The target is a VTC domain-containing protein.

Target sequence, whose residues are written without a prefix: MATSRAPFAHASEAELARLFDFYRIVWEYEPRSFPIAWDDRGSPVEFFTPDFYLPEHDVYVEVTVAKPERNARKNRKLRLMRSHHPGINVKLFRRRDVERVFSRSLKRAS

Starting antibody Fv, with heavy (H:) and light (L:) chains each numbered sequentially: VH: EVQLVESGGGLVQPGGSLRLSCAASGYTFSRYGINWVRQAPGKGLEWMGWILVSTGRPIYADSVKGRFTFSLDTSKSTAYLQMNSLRAEDTAVYYCARNSGGGGRFYWGQGTLVTVSS VL: DIQMTQSPSSLSASVGDRVTITCKASQNVYDDLAWYQQKPGKAPKALIYSASGLQSGVPYRFSGSGSGTDFTLTISSLQPEDFATYYCQQKFFLLYTFGQGTKVEIK

The predicted pose of the binder on its target:
Amino acid sequence: MATSRAPFAHASEAELARLFDFYRIVWEYEPRSFPIAWDDRGSPVEFFTPDFYLPEHDVYVEVTVAKPERNARKNRKLRLMRSHHPGINVKLFRRRDVERVFSRSLKRAS
Amino acid sequence: EVQLVESGGGLVQPGGSLRLSCAASGYTFSRYGINWVRQAPGKGLEWMGWILVSTGRPIYADSVKGRFTFSLDTSKSTAYLQMNSLRAEDTAVYYCARNSGGGGRFYWGQGTLVTVSS
Amino acid sequence: DIQMTQSPSSLSASVGDRVTITCKASQNVYDDLAWYQQKPGKAPKALIYSASGLQSGVPYRFSGSGSGTDFTLTISSLQPEDFATYYCQQKFFLLYTFGQGTKVEIK
């Protein structure tokens, strides 16, 4: 098998990937980009690439920092995703969200 | 167009077992998960869990784990709820429901009544 | 598990009244909150998705608002067909939970 742990763009993404591994969640890094804006000729000019896809849960995950003003850009992208790609499940996750959602997987092993 | 039809409900004695079926049609079965939701007479909706059709991986709510099992027959586009060691408090209408992908609503079946009584 | 608490548990109202139902999540669920209407003997019907999105075919007198932990369903002018039980549901944690319901009754 080659390589390739993805080169993460930010430390928070690497941290979330390690947390997914800890909870034994299968993940893919940036596997798909979605057009969210077009020019007047109908050509896509802006794309959104969620940080992760979790195939076992059929959910795309965007890593978020909890500041409202820092999240304004991500909130716009998610609004456009819901408008233009309504069948795609995209969620904003922080570390604590992964812990809250997936911590039960470890407890079931006991 | 999207249709979910529950079946297999009925009267069963305490301690008994029953398997409910959820036959799905009008969409690609493997693309969506199937949720189970129950409602006791006069009570609210209780989400019981769901099963991812693509992986067969079930996720159970705490209230039902241990006695109930979700399963699939993908060749028949059907989900199953196996209920064991039934108790009177399991008396409810049982629904299966499919999410609309990322769009947020369930597509609901009509429900099937399970009555657990001596 | 995340808990969803609705207020009030029931209310009495007249046709034409403005009705407000609230739903509080025990943890941040962002905008992954849906509202449903259920009449006796029927499966629930979706009204609102993503906290504020109106489902197709739902009358404009229904609206949803809120984010995070505090959400509101509003019926601007209650109609005879709106007497029903209403539920919120969170879908963020992939362990989807319903509120206990709010019964809207004729006064």

All structures and binding outcomes here are computed predictions, and none has been checked by experiment.

## Step 1: L:K91R + L:F92G + L:L95V

These mutations in CDR-L3 swap a basic residue, remove an aromatic ring and shorten a leucine. The starting design, our running best, has no reliable pose, so the old residues have no contacts to assign. How should this variant rank against it in predicted binding?

It ranks below. Its pose is also uncertain, so contacts offer no explanation.

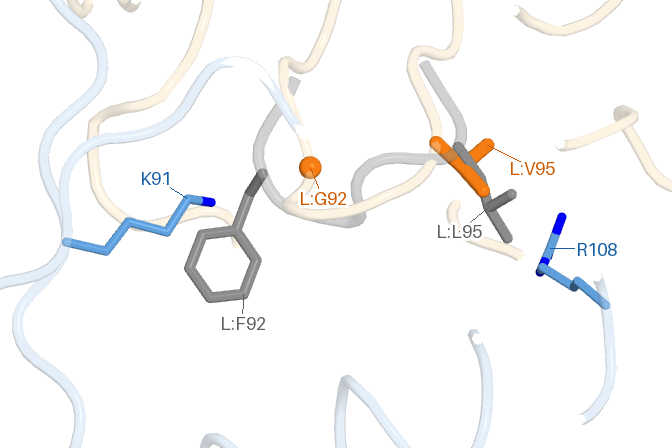
L:F92G and L:L95V near target K91 and R108, with the old binder laid onto the new pose, old side chains in gray, new ones in orange and target residues in blue. These views use one predicted model apiece and draw its polar contacts as dashes; the description keeps to bonds found in a majority of the models.

## Step 2: L:Y30L

This mutation replaces a CDR-L1 tyrosine, whose partners are unknown, with a smaller side chain that cannot hydrogen bond. Does it weaken or strengthen the modelled grip?

It weakens it. The ring or its hydroxyl may be useful, but without a settled pose that is a guess.

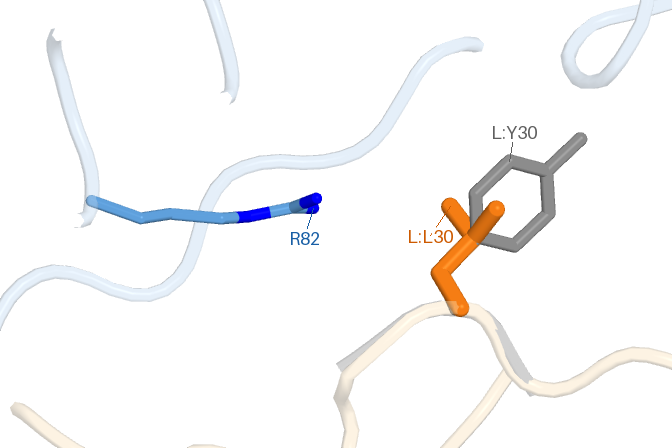
L:Y30L near target R82, with the old binder laid onto the new pose.

## Step 3: H:N99K + L:Y30Q

Here CDR-H3 gains a positive charge, and the same tyrosine becomes a flexible, polar glutamine. Neither old residue can be placed against the target. Does the variant retain less predicted affinity than the running best?

Yes, it retains less. The pose remains unresolved, and the effects of the two mutations cannot be separated.

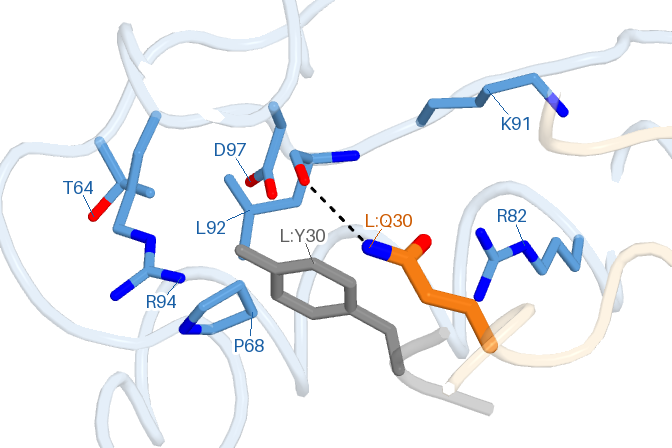
L:Y30Q with target P68, R82, L92, R94 and D97.

## Step 4: H:R57K

This CDR-H2 mutation keeps the positive charge but trades a broad guanidinium group for a compact amine. The arginine has no assignable contacts. Does the change favour or disfavour binding in the model?

It favours binding, and the variant becomes the running best, now with a credible pose. H:K57 grazes E56 in a target loop. Lysine may fit more easily beside that acid, though so light a contact hardly explains the gain.

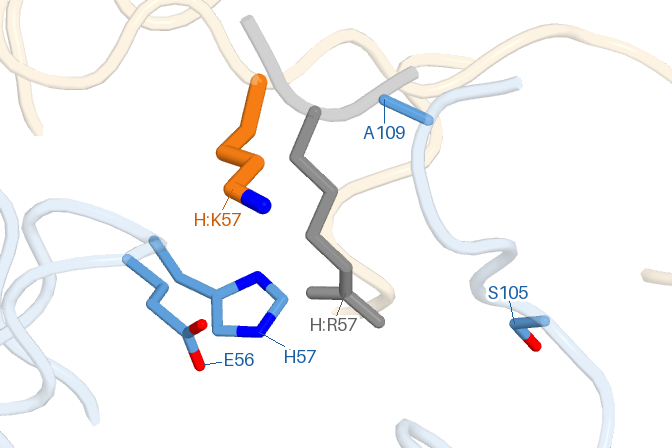
H:R57K with target E56 and H57.

## Step 5: H:S54F + L:F92R

H:S54 in CDR-H2 only brushes P55, while L:F92 packs against target F93, D97 and V101, where a strand and a helix meet. Is exchanging them for a ring and a charge a predicted improvement or a regression?

It is a large regression, and the pose becomes unreliable. Arginine probably suits the largely nonpolar F93 and V101 surface poorly, although the bulk added at H:54 could also be responsible.

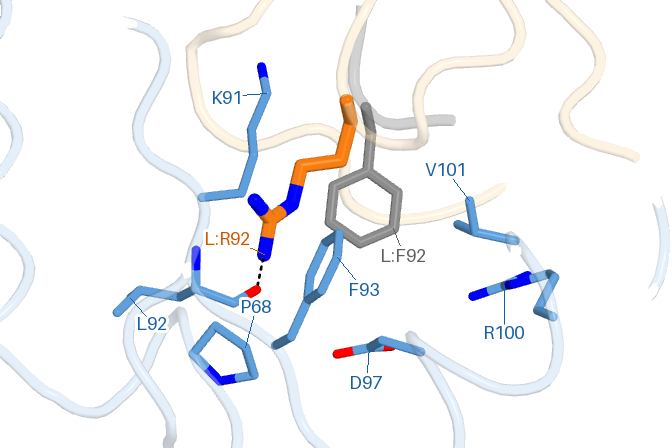
L:F92R with target F93, D97, R100 and V101.

## Step 6: H:F29D + H:G101H + L:F92L

H:F29 in CDR-H1 has no stable target contact, H:G101 in CDR-H3 skims the loop residues P86, I88 and N89, and L:F92 rests on F93, D97 and V101. Where should this variant rank in predicted binding?

It falls far below the running best, with no dependable pose. Leucine may cover less of the patch than phenylalanine. Position H:29 also commonly anchors CDR-H1 in the antibody core, where an aspartate would be costly.

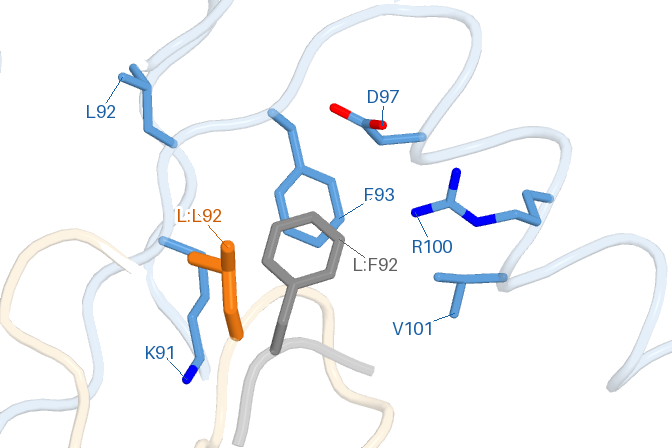
L:F92L with target F93, D97, R100 and V101.

## Step 7: L:Y30W

In the running best, L:Y30 packs against P68, E69 and D97 and hydrogen bonds to R94 and D97. Would the larger ring of tryptophan loosen or tighten the modelled grip?

It loosens it greatly, and the pose is no longer trustworthy. Tryptophan lacks the hydroxyl and needs more room, so it probably fits this polar site badly.

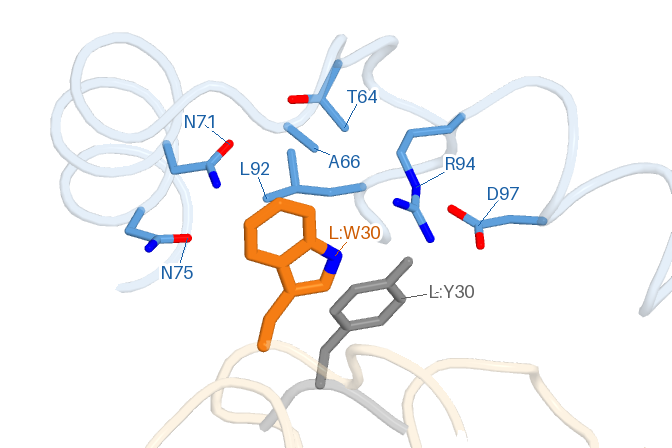
L:Y30W with target N71, N75, L92, R94 and D97.

## Step 8: H:G101H + H:G103D + L:F92N

H:G101 lightly touches P86, I88 and N89, and H:G103 just reaches the helical R82. L:F92 gives up its ring on F93, D97 and V101 for a small amide. Is less affinity expected?

Yes, less, and the pose is uncertain. An aspartate near R82 looks attractive, but any benefit may be outweighed by lost packing at L:92 or lost glycine flexibility.

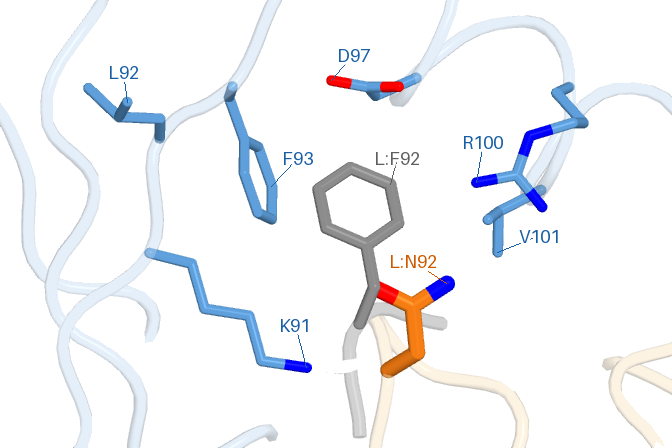
L:F92N with target F93, D97, R100 and V101.

## Step 9: H:R31Y + L:L94P + L:Y96D

H:R31 in CDR-H1 sits near the like-charged R32. In CDR-L3, L:L94 packs against V101 and F102, and L:Y96 grazes N89. Do these mutations help or hinder predicted binding?

They hinder it severely, leaving no reliable pose. Removing a repulsion should be useful, but proline probably distorts the loop and sacrifices hydrophobic packing, while aspartate puts a charge where a ring stood.

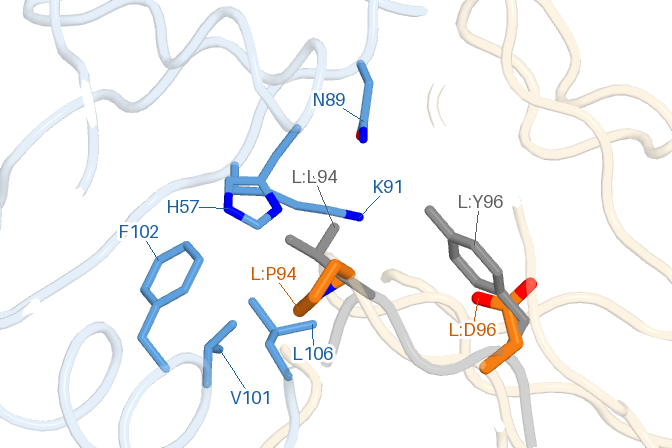
L:L94P and L:Y96D near target N89, V101 and F102, with the variant laid onto the earlier pose.

## Step 10: H:L52E + H:G102L + L:F92A

H:L52 in CDR-H2 lies against E56, H57 and D58. H:G102 skims R82, I88 and N89, and L:F92 covers F93, D97 and V101. Does the model see an advance or a setback?

It sees a major setback, with the pose in doubt. Each mutation is suspect: glutamate approaches acidic residues, leucine may crowd CDR-H3, and alanine cannot fill the space of a ring.

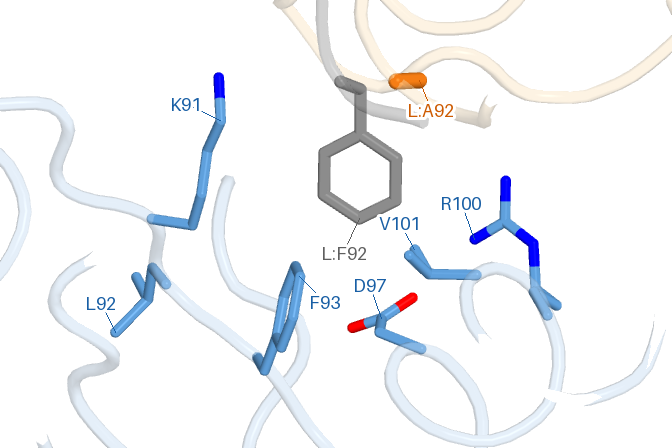
L:F92A near target F93, D97 and V101, with the variant laid onto the earlier pose.

## Step 11: L:F93G

L:F93 in CDR-L3 packs against R100 and V101 on a target helix. How should the variant without this side chain rank in predicted binding?

It ranks far below the running best and cannot be placed reliably. This lone mutation shows that the position matters to the prediction. The ring probably supplies important packing, and glycine may also make the loop too mobile.

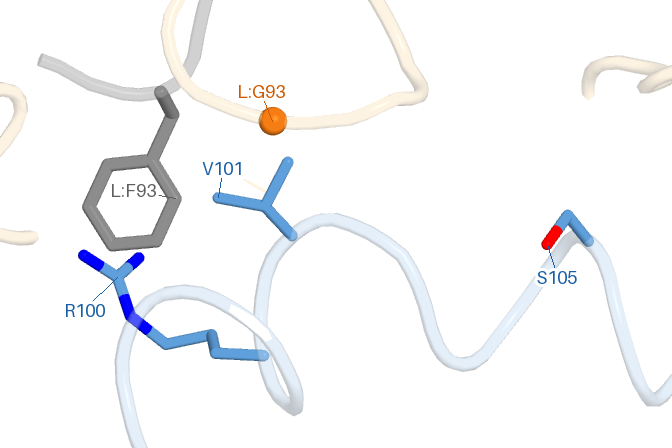
L:F93G with target R100, V101 and S105.

## Step 12: H:G101N + H:G104S + L:K91N

H:G101 brushes P86, I88 and N89, and H:G104 brushes P86. L:K91 hydrogen bonds through its backbone to target K91. Do small polar replacements weaken or strengthen the computed grip?

They weaken it sharply, and no clear pose remains. A backbone bond need not depend on its side chain, so altered loop shapes are a plausible cause, though the contacts do not settle it.

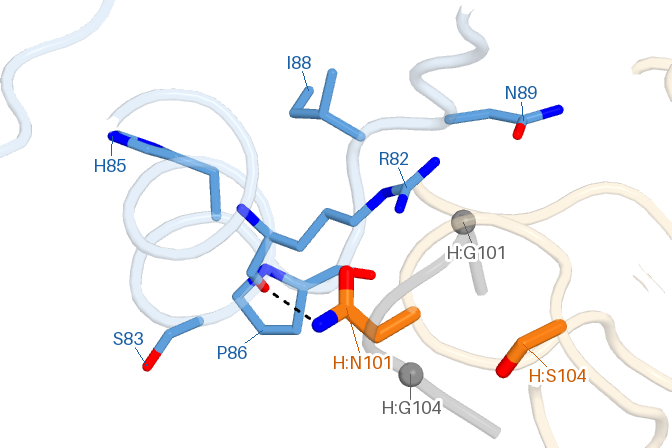
H:G101N and H:G104S with target R82, P86, I88 and N89.

## Step 13: H:W50S + H:L52K + L:L95Q

H:W50 in CDR-H2 touches H57 lightly, H:L52 packs against E56, H57 and D58, and L:L95 grazes L106. All become polar. Does the variant keep less predicted affinity?

Yes, far less, and its pose is unreliable. Lysine might seem a match for the acids, but neither charge tried at H:52 has been part of a gain. Nonpolar packing may matter more here, and losing the tryptophan could also undermine the binder's own structure.

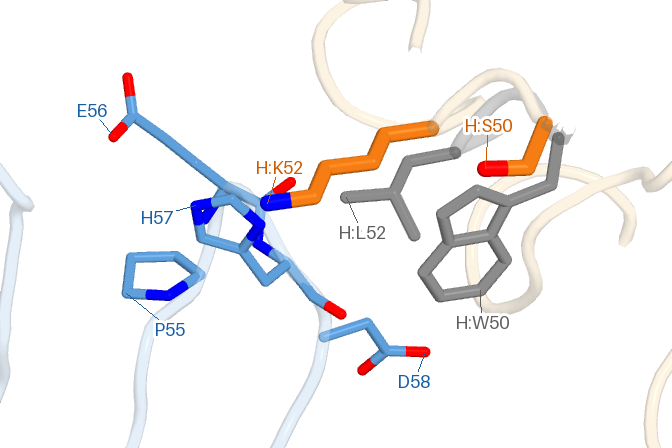
H:L52K and H:W50S near target P55, E56, H57 and D58, with the variant laid onto the earlier pose.

## Step 14: H:S100L + H:G101H

These small CDR-H3 residues make only glancing contact, H:S100 with P86 and H:G101 with P86, I88 and N89. Does enlarging both favour or disfavour modelled binding?

It favours binding strongly, giving a new running best. H:L100 packs on P86, while H:H101 packs against I88 and N89 and forms a backbone-to-backbone hydrogen bond with P86. Elsewhere, H:L52 leaves E56 and H57, as H:K57 settles on E56, H:I59 on H57 and H:W50 on D58.

The larger side chains probably fill space along the target loop. H:G101H also appeared in steps 6 and 8, where its companions may have masked a benefit, but neither mutation has been tested alone.

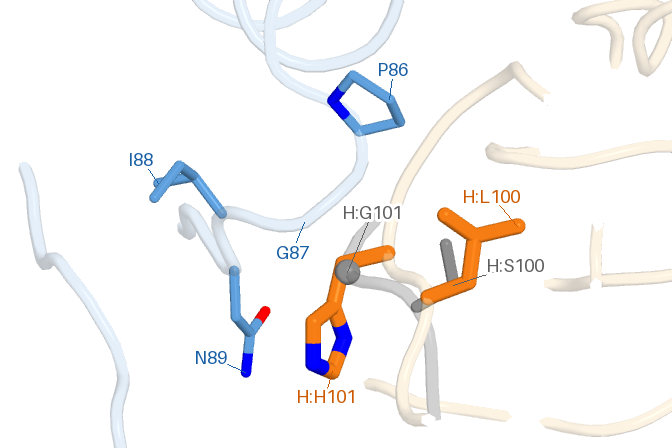
H:S100L and H:G101H with target P86, G87, I88 and N89.

## Step 15: H:R31K + H:L100I + L:F93W

H:R31 now has no lasting target contact, H:L100 packs on P86, and L:F93 lies against R100 and V101. Are these conservative swaps a predicted improvement or a regression?

They are a large regression. H:K31 stays out of contact and L:W93 keeps the same partners, but H:I100 only grazes P86. Contact between H:I59 and H57 disappears, as does a backbone hydrogen bond from L:N28 to R100. L:D1 gains a salt bridge to R108, and L:L95 packs against that arginine.

Isoleucine's branching near the backbone may spoil the fit to P86, or the larger ring may shift the light chain.

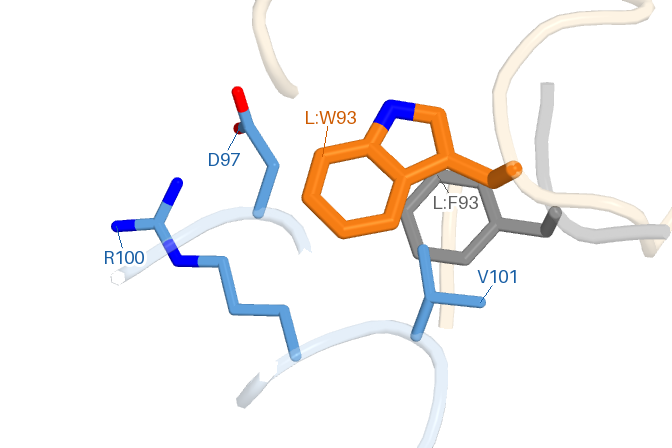
L:F93W with target D97, R100 and V101.

## Step 16: H:N99K + H:F106A + L:Y30Q

H:N99 and H:F106, both in CDR-H3, have no persistent target contact. L:Y30 packs against P68, E69 and D97 and hydrogen bonds to D97. Where should this variant rank in predicted binding?

It ranks above the running best and replaces it. L:Q30 keeps the packing on P68 and hydrogen bonds to the backbone of target L92. H:K99 grazes N89, and H:A106 remains out of contact. L:F92 gains R100, while H:W50 loses D58 and H:K57 loses its packing and salt bridge with E56.

Two of these mutations fared worse in step 3, so the difference presumably comes from H:F106A or the mutations carried forward since. Glutamine may reach the target strand only once the loops are suitably placed.

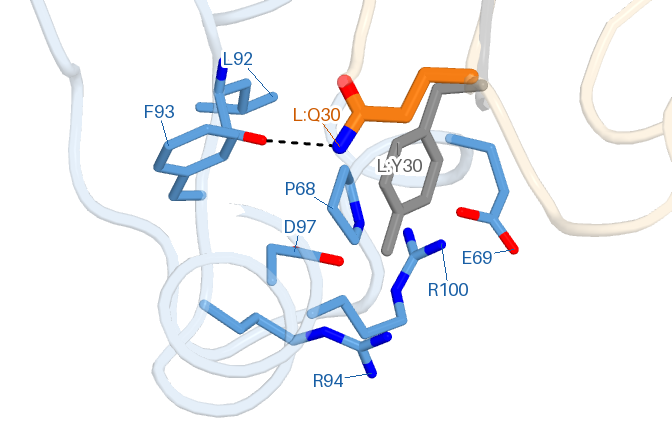
L:Y30Q with target P68, E69, L92 and D97.

## Step 17: H:G102L + L:F93I

H:G102 now shares a backbone-to-backbone hydrogen bond with P86, and L:F93 still packs against R100 and V101. Do aliphatic side chains here weaken or strengthen the predicted grip?

They weaken it greatly, and the pose loses its certainty. Leucine may prevent the close backbone approach that glycine allows, and isoleucine lacks a flat face to lay against the helix. Either could account for the loss.

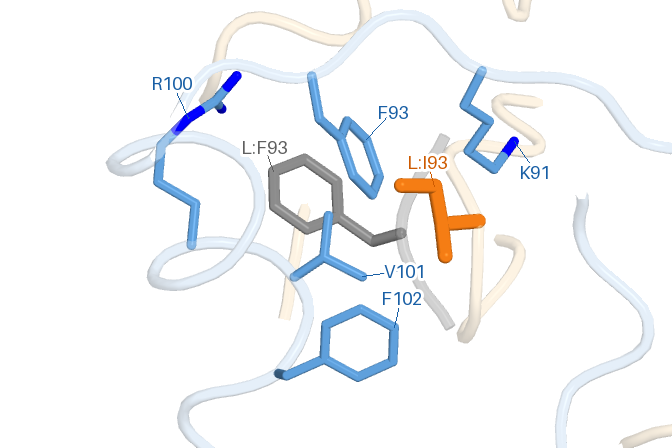
L:F93I near target R100, V101 and F102, with the variant laid onto the earlier pose.

## What the predictions favour

The best design overall comes from step 16 and carries H:R57K + H:N99K + H:S100L + H:G101H + H:F106A + L:Y30Q. It is predicted to bind far better than the start, with a confidently modelled interface.

Final sequence: VH: EVQLVESGGGLVQPGGSLRLSCAASGYTFSRYGINWVRQAPGKGLEWMGWILVSTGKPIYADSVKGRFTFSLDTSKSTAYLQMNSLRAEDTAVYYCARKLHGGGRAYWGQGTLVTVSS VL: DIQMTQSPSSLSASVGDRVTITCKASQNVQDDLAWYQQKPGKAPKALIYSASGLQSGVPYRFSGSGSGTDFTLTISSLQPEDFATYYCQQKFFLLYTFGQGTKVEIK

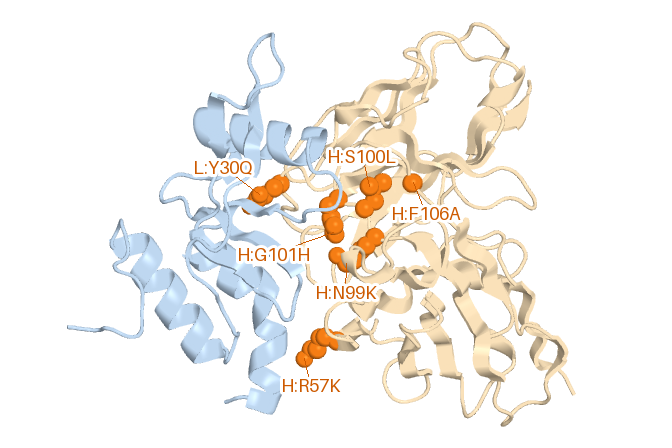
The whole final complex, with the target in pale blue, the binder in pale orange and side chains that differ from the start as orange spheres.

The predictions favour a hydrophobic CDR-L3 against the target's helix and neighbouring strand. L:F92 covers F93, D97, R100 and V101, L:F93 covers R100 and V101, and L:L94 covers H57, V101 and F102. Every variant that altered these positions ranked lower, though only L:F93 was changed alone.

Along the P86 to N89 loop, they favour leucine at H:100 and histidine at H:101 for packing, followed by glycines. The backbones of H:H101 and H:G102 bond to P86, and that of H:G103 to R82. Nearby, H:Y32 rests on G87, while H:W50 and H:L52 pack against H57 and D58.

Acidic binder residues meet the target's basic ones in the final model: L:D31 pairs with R82, L:D32 with K91, and both H:D62 and L:D1 with R104, though none was tested by mutation. At L:30, tyrosine or, in the final context, glutamine offers packing together with hydrogen bonding. Lysine is preferred to arginine at H:57, for reasons the contacts leave unclear.

The predictions argue most directly against glycine at L:93 and tryptophan or leucine at L:30. With less certainty, since these changes came in groups, they also discourage replacing L:F92 or L:L94, putting a charge at H:52, using isoleucine at H:100 and adding side chains at H:102 to H:104.